# A minibinder for a *Holdemania massiliensis* general stress protein

A tryptophan stands on a helix of the target, with aspartates nearby and a stretch of strand further along the surface. The target is a general stress protein from *Holdemania massiliensis* containing an FMN-binding split barrel domain, and the binder is a 63-residue helical miniprotein. All structures and binding effects described here are computed, not measured.

The target, possibly one domain of the full protein: MKVLEDKKWIQGKWIKNQECSDLELRKRMDVFTDLLQRKKTMVCSYPSPTGMIISKAVYINFVENGKEIWINTDENAEFCQYLKSNKQVTGIIFDEESVCGVMLQGQAEFEQREAYIRKSWRSELNDWYPEGMFGGDFKVIHFTIQQIKVFFDSRETYIEL

The starting binder: GVRLVALLHGASVETLLRRKIGRLEKSDDPEDQRRAREAMRYAQAEGFEALLREFPDVWRAAR

Co-folded model of the target and the binder:
């Protein structure tokens, strides 16, 4: 892990910190891990063909290795169409109660490994995907997080994972 | 529910309901086939979201 930038909000200004201690970095990584574990919904953002930024809510199915997440989508979704020729995605998870958040940057690909598709499937989805998890309408996305920005304690810390 | 799946997967409610009705049309139970045809006619006349109130057996039943 590498700190790319660290800055603190002081008297109405962002002040760049010269260094981020190992203790402060660990605190920010704990915020990231905690948000991924307890928040089930994330807002993803991606560019449209017209240059507008599109945002959508997604559900985090599960997390592996602390930086890989799986998301369900529909073959007909705009997000699904974007991913057919693009991989770069930004996400954000915000917790209003604890006043912390994380921006996620990384790459998304369609999941093709059967075990991960099965792990993403739930029986209640049969109502909406009657051809099943391999029928073509149901898509699973594997998002690998490469960089994060953690907001915590009036401080923003950019971290390469 | 159907609205939450629509939001989180990026599908329209109409798309999701059409899939469920399409499955019932292919059922080997004549009653499922009849209900699917009635639901489709109703949705085409009144809108697909109206099915949520009027045809709960079509889109809620797990049998």

That tryptophan is the target's Trp128, and the binder's Val2, Val5, Leu16, Lys20 and Trp59 gather around it. Binder Leu8 lies on the strand running from Lys56 to Tyr59, while His9 meets Asn72, Thr73, Asp74, Leu125 and Tyr129. Binder Arg19 forms salt bridges with the target's Asp74 and Asp137.

Each replacement below is made in the binder, starting from the running best.

## The strand and the tryptophan's surroundings

How does leucine 7 to valine compare with the running best? Its predicted affinity is a close match, so leucine stays. Both side chains only graze the target's Lys56 and Ala57 from helix 1, leaving little to lose.

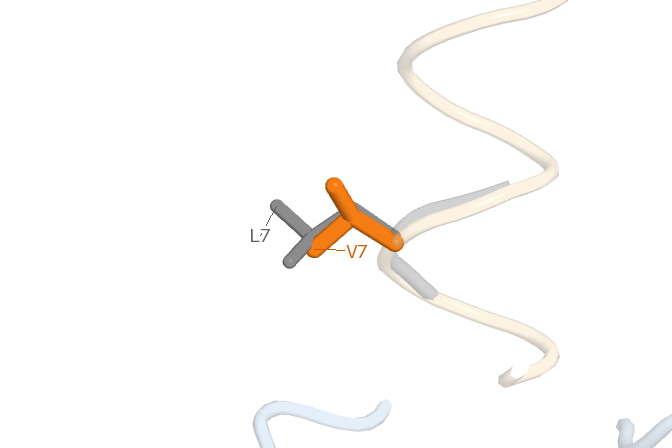
Leucine 7 to valine, with the old side chain gray and the new one orange; target residues, blue in the close-ups, are too distant to appear here. Throughout, dashed lines are the polar contacts of just the one model drawn; the description keeps to bonds found in a majority of the models.

Is the effect of lysine 20 to leucine positive, negative or null? Null, by prediction, and lysine stays for now. This helix 2 position gives up a salt bridge with the target's Asp127 but rests against Asp127 and Trp128. Nonpolar contact seems to serve as well as the charge.

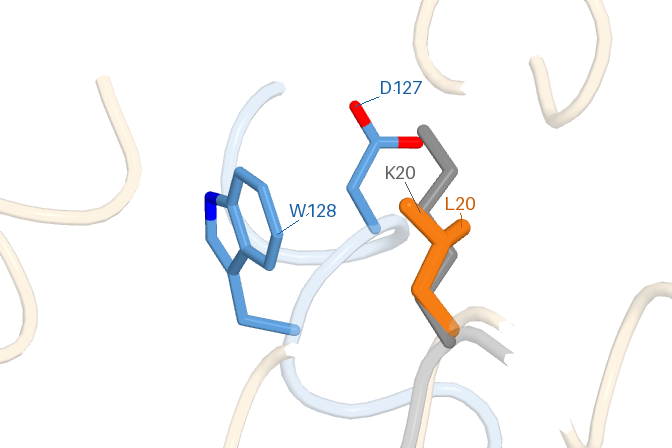
Lysine 20 to leucine, beside target Asp127 and Trp128.

What's the verdict on alanine 11 to arginine? Unfavourable: predicted binding weakens, and alanine stays. Ala11 sits in the loop after helix 1, against the target's Asp74. Arginine might seem a natural partner for an aspartate, but the mutant has no reliable pose, perhaps because there is too little room.

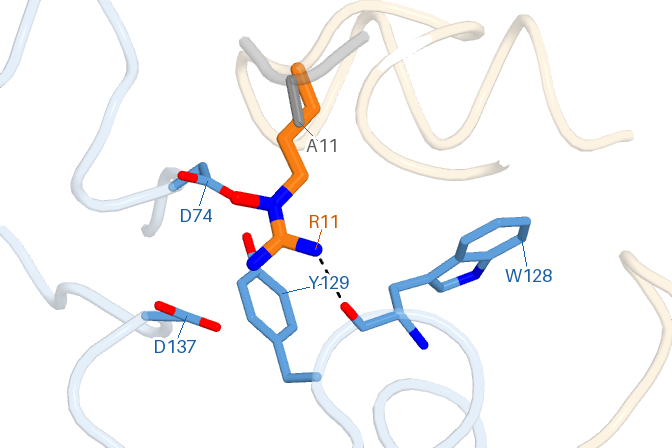
Alanine 11 to arginine, with target Asp74, Trp128, Tyr129 and Asp137.

How does leucine 8 to phenylalanine measure up? It outperforms the running best in predicted affinity and takes its place. The ring retains leucine's contacts with the target's Ala57, Val58 and Tyr59, keeps the backbone hydrogen bond to Lys56, and also reaches Thr41. A broad, flat side chain probably covers this strand surface more fully.

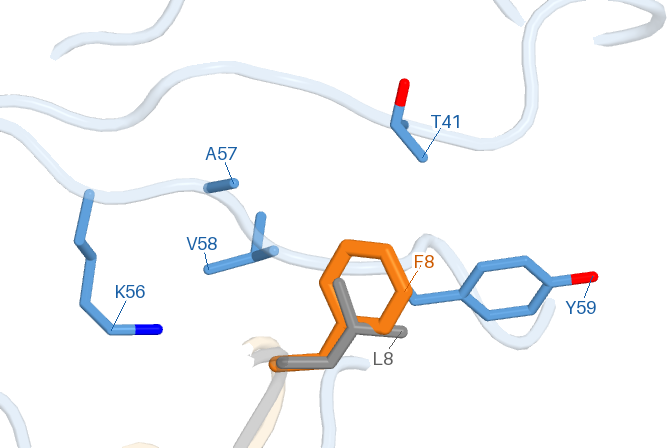
Leucine 8 to phenylalanine, with target Thr41 and Lys56 through Tyr59.

Does tryptophan 59 to tyrosine help or hurt? Neither, in the prediction, so tryptophan remains. By now this helix 5 residue only brushes the target's Trp128, and the smaller tyrosine makes no lasting contact. It appears to be peripheral.

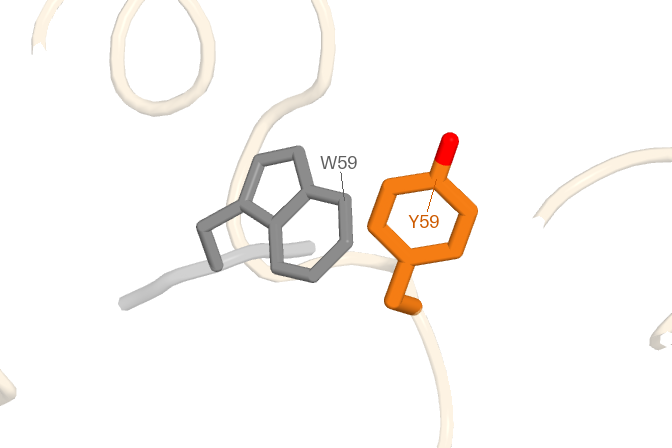
Tryptophan 59 to tyrosine, with the old binder laid onto the new pose and no target residue near enough to draw.

## Helix 2 and the aspartates

What's the verdict on leucine 4 to arginine, lysine 20 to leucine and arginine 23 to lysine together? Favourable: predicted binding improves, and all three are carried forward. Arg4 lightly touches the target's Tyr59, where leucine had no steady contact. Leu20 again trades a salt bridge for packing alone, while Lys23 preserves arginine's salt bridge to Asp127 and its contact with Pro130. Leu20 was neutral by itself earlier, and these modest changes do not reveal the source of the gain.

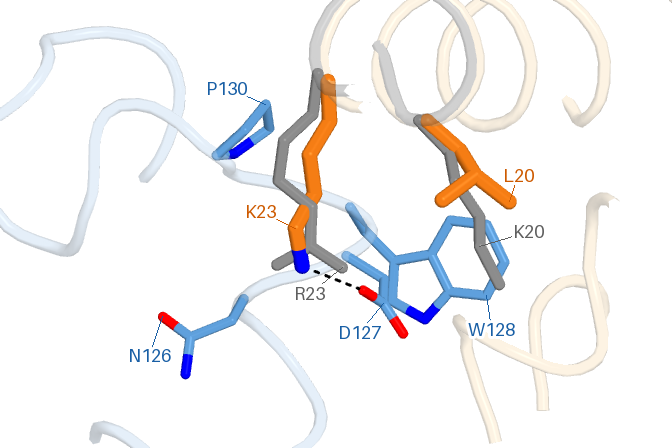
Arginine 23 to lysine and lysine 20 to leucine, with target Asn126, Asp127, Trp128 and Pro130.

How do leucine 17 to arginine, arginine 19 to aspartate and lysine 23 to glutamate compare with the running best? They fall far short in predicted affinity and are dropped. Leu17 had rested on the target's Trp128, Arg19 had paired with Asp74 and Asp137, and Lys23 with Asp127. The mutant has no dependable pose. Repulsion between acids is a likely cause, though no single replacement can be blamed.

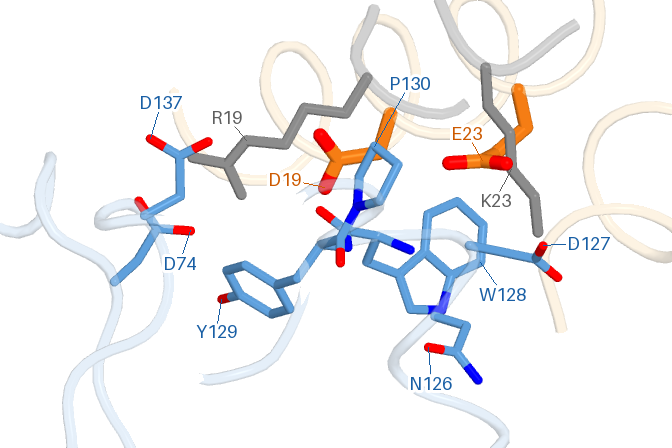
Arginine 19 to aspartate and lysine 23 to glutamate, laid onto the earlier pose near target Asp74, Asp127 and Asp137.

What is the effect of arginine 4 to alanine, phenylalanine 8 to leucine and valine 13 to proline? Strongly negative for predicted binding, so none is kept. No trustworthy pose emerges. The mutant gives up the ring that reached the target's Thr41 and a light touch on Tyr59. Since Leu8 was workable in the starting design, proline may contribute by disturbing helix 2, even though Val13 had no steady target contact.

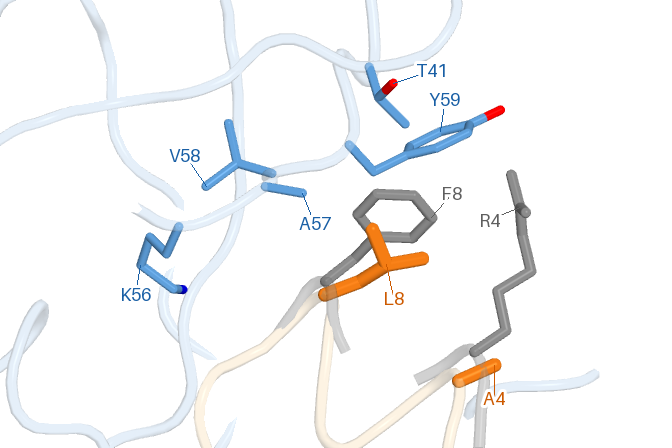
Phenylalanine 8 to leucine and arginine 4 to alanine, with target Thr41 and Lys56 through Tyr59.

Where do arginine 4 to alanine, leucine 7 to isoleucine and arginine 19 to methionine leave things? Predicted binding is much weaker, and the set is discarded. With the pose uncertain, the old contacts are the only guide. Positions 4 and 7 hardly touched the target, whereas Arg19 had its salt bridges, a hydrogen bond to the Trp128 backbone, and packing against Trp128, Tyr129 and Pro130. Methionine is long but uncharged, making it the likeliest suspect.

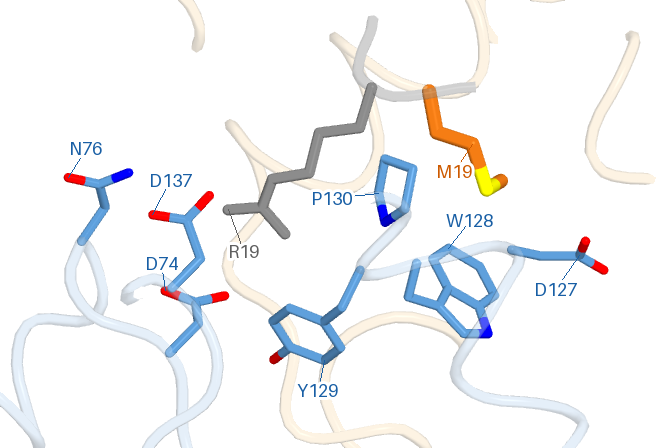
Arginine 19 to methionine, among target residues including Asp74, Trp128, Tyr129 and Asp137.

## The nonpolar contacts and their neighbours

How does leucine 7 to phenylalanine stack up? It closely matches the running best in predicted affinity, and leucine stays. Where leucine skimmed the target, Phe7 settles on Ala57 and makes a backbone hydrogen bond to Lys56. Added contact at this edge brings no evident benefit.

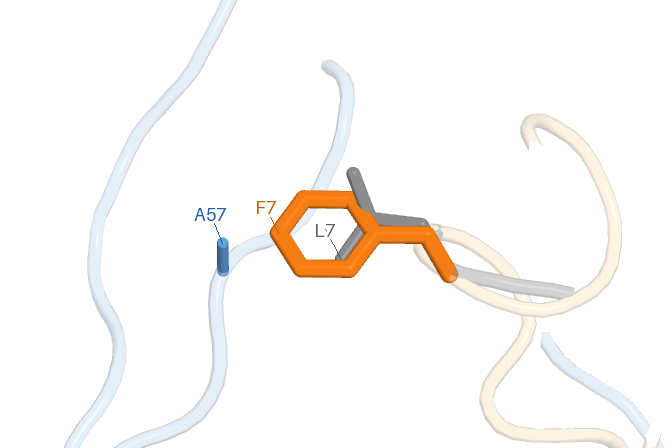
Leucine 7 to phenylalanine, beside target Ala57.

Is leucine 16 to isoleucine positive, negative or null? Strongly negative in the prediction, so leucine is retained. Both isomers lie against the target's Trp128, but contacts shift elsewhere. Binder Phe8 loses its backbone hydrogen bond to Lys56, His9 leaves Leu125, and Arg19 stops packing on Trp128. New contacts from binder Arg4 to Tyr59, Thr15 to Asn76 and Leu20 to Pro130 do not compensate. Isoleucine branches closer to the backbone, which may change how the binder seats itself.

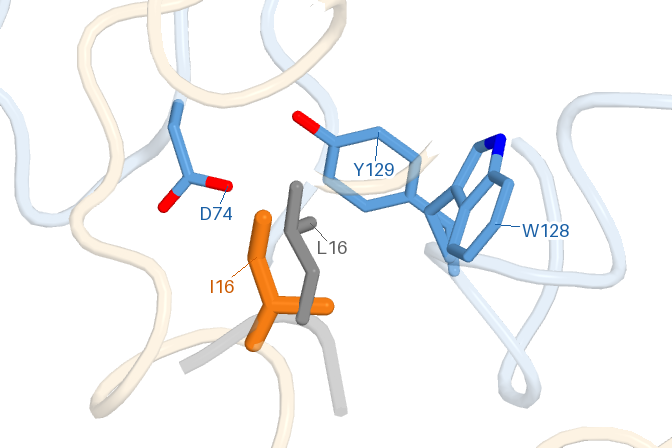
Leucine 16 to isoleucine, with target Asp74, Trp128 and Tyr129.

What's the verdict on phenylalanine 8 to isoleucine? Unfavourable, with weaker predicted binding, and the ring stays. Isoleucine holds the backbone hydrogen bond to the target's Lys56 and the contact with Tyr59, but loses Thr41, Ala57 and Val58. Being hydrophobic is apparently insufficient without the reach.

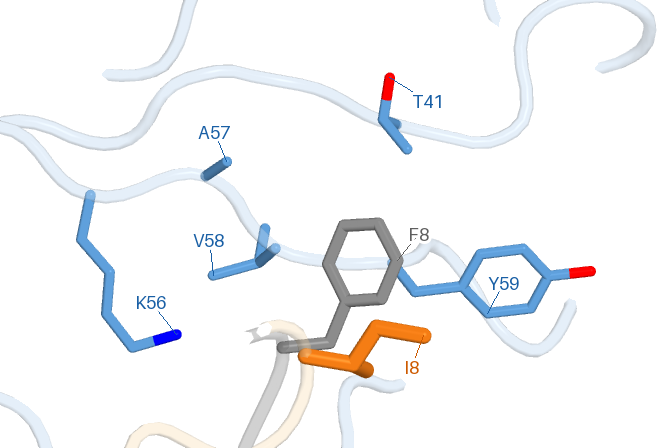
Phenylalanine 8 to isoleucine, with target Thr41 and Lys56 through Tyr59.

How does a mutant with alanine 11 to serine, arginine 19 to glutamate and alanine 61 to isoleucine fare? Its predicted affinity falls far short, and it is set aside. Ala11 had lain against the target's Asp74, and Ala61 had just brushed Asp127. No pose is reliable, but glutamate in place of Arg19 would face Asp74 and Asp137 with a like charge, a plausible contributor.

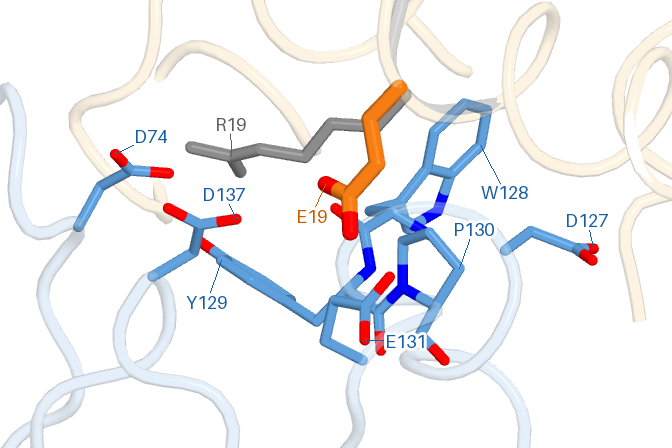
Arginine 19 to glutamate, laid onto the earlier pose near target Asp74, Trp128 and Asp137.

What effect do phenylalanine 8 to tyrosine, glycine 10 to glutamate and alanine 62 to serine have? A large negative one on predicted binding, so none goes forward. Tyrosine adds a hydroxyl to the ring covering the target's strand, and glutamate replaces a flexible loop glycine close to Lys56 and Ala77. Ala62 had only grazed Asp127 and Trp128. Crowding at position 8 or 10 is conceivable, but the pose is too uncertain to tell.

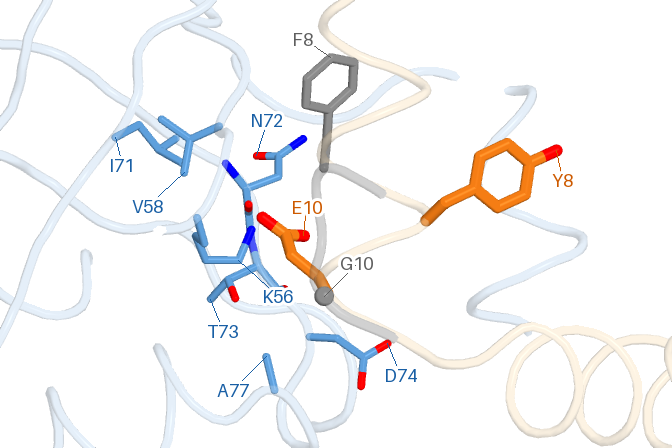
Phenylalanine 8 to tyrosine and glycine 10 to glutamate, laid onto the earlier pose near target Lys56, Val58, Asp74 and Ala77.

What about phenylalanine 8 to valine, lysine 23 to leucine and alanine 61 to aspartate? Very unfavourable for predicted binding, and all are rejected. The mutant lacks a convincing pose. Valine offers the strand much less surface, leucine cannot form a salt bridge with the target's Asp127, and aspartate brings a negative charge near that same residue. Any of these could matter.

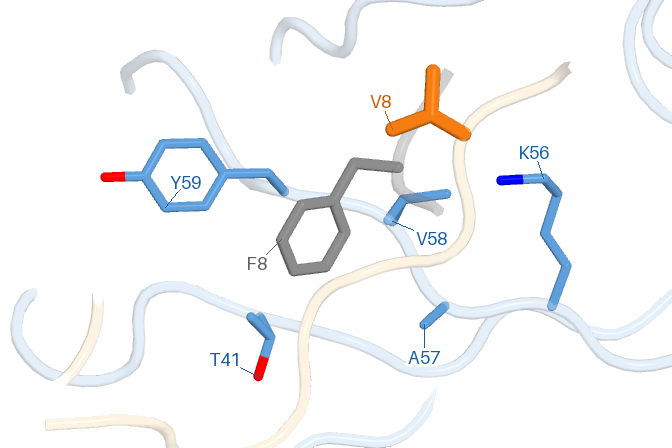
Phenylalanine 8 to valine, laid onto the earlier pose with target Thr41 and Lys56 through Tyr59.

## Around Asp127 and back to helix 1

How does lysine 23 to valine compare on its own? It falls far below the running best in predicted affinity, so lysine stays. Valine still touches the target's Pro130, but the salt bridge to Asp127 is gone. Since both arginine and lysine form that bridge, a long, positive side chain seems to be what counts.

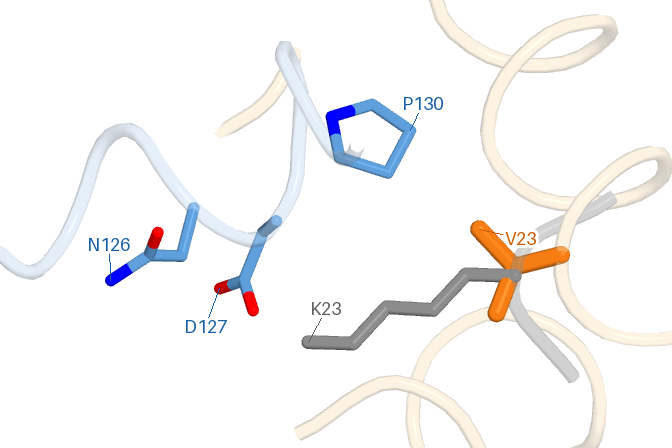
Lysine 23 to valine, with target Asn126, Asp127 and Pro130.

Is the effect of alanine 50 to aspartate positive, negative or null? Strongly positive in the prediction, making this mutant the running best. Neither residue has a steady target contact from helix 4. Elsewhere, binder Lys23 gains a hydrogen bond to the Asn126 backbone and Arg35 gains a salt bridge with Asp127, while binder Lys26 loses its bridge to Glu131. The aspartate may subtly rearrange the helices, but the contacts do not show how.

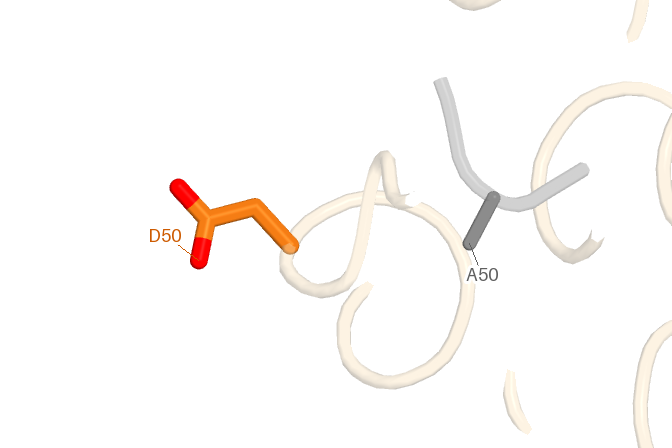
Alanine 50 to aspartate, with the old binder laid onto the new pose and no target residue within drawing distance.

What's the verdict on phenylalanine 8 to isoleucine with Asp50 in place? Unfavourable again: predicted binding weakens, and phenylalanine remains. Isoleucine keeps the hydrogen bond to the target's Lys56 and touches Tyr59, but misses Thr41, Ala57 and Val58, supporting the idea that coverage matters.

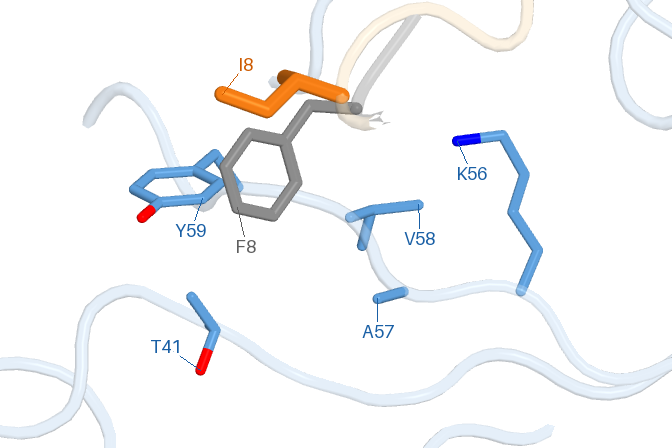
Phenylalanine 8 to isoleucine in the Asp50 binder, with target Thr41 and Lys56 through Tyr59.

How do histidine 9 to threonine, leucine 20 to arginine and arginine 35 to histidine compare with the running best? They fall short in predicted affinity and are not adopted. Thr9 preserves the hydrogen bonds to the target's Thr73, Asp74 and Tyr129, but loses the ring's packing against Asn72, Leu125, Tyr129 and Phe138. Arg20 gains a salt bridge to Asp127, while positions 23 and 35 lose theirs. Binder Arg19 and Lys23 also lose their hydrogen bonds to the target backbone, despite new packing by Val5 and Leu7. The cost cannot be assigned to one replacement.

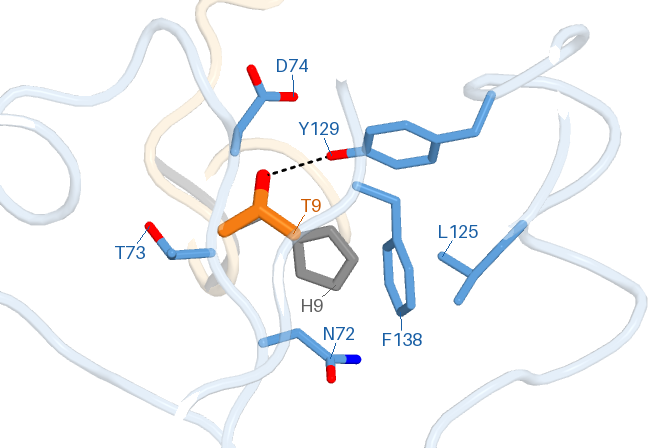
Histidine 9 to threonine, with target Asn72, Thr73, Asp74, Leu125, Tyr129 and Phe138.

## What this target asks of a binder

The best design overall carries Arg4, Phe8, Leu20, Lys23 and Asp50. It is predicted to bind far better than the starting design, with a confidently modelled interface.

Its sequence: GVRRVALFHGASVETLLRRLIGKLEKSDDPEDQRRAREAMRYAQAEGFEDLLREFPDVWRAAR

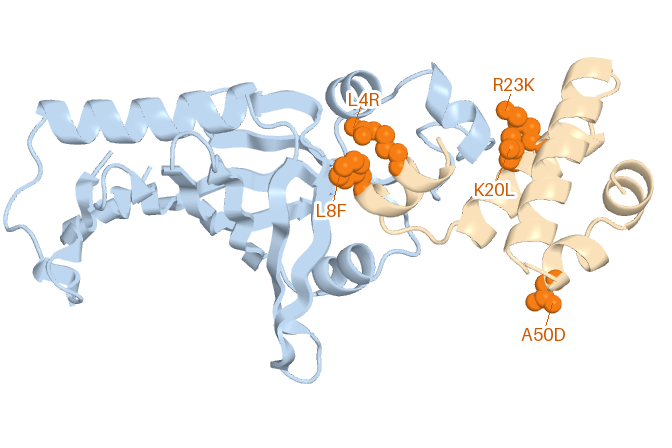
The final complex, with the target pale blue, the binder pale orange and side chains that differ from the start shown as orange spheres.

The predictions favor nonpolar side chains around the target's Trp128, supplied by binder Val2, Val5, Leu16 and Leu20, with leucine strongly preferred to isoleucine at 16. On the strand they favor phenylalanine at 8 over leucine or isoleucine. His9 combines hydrogen bonds with ring packing, although its contribution is never tested alone.

They also favor positive charge facing the target's aspartates: binder Arg19 toward Asp74 and Asp137, and Lys23 and Arg35 toward Asp127. The evidence is most direct at 23, since 19 and 35 change only alongside other positions. Asp50 is favored despite lying outside the interface, while positions 7 and 59 tolerate the replacements tried.

On these predictions, avoid acidic or uncharged residues at 19 and 23, a bulky arginine at 11, and side chains that branch close to the backbone at 8 and 16.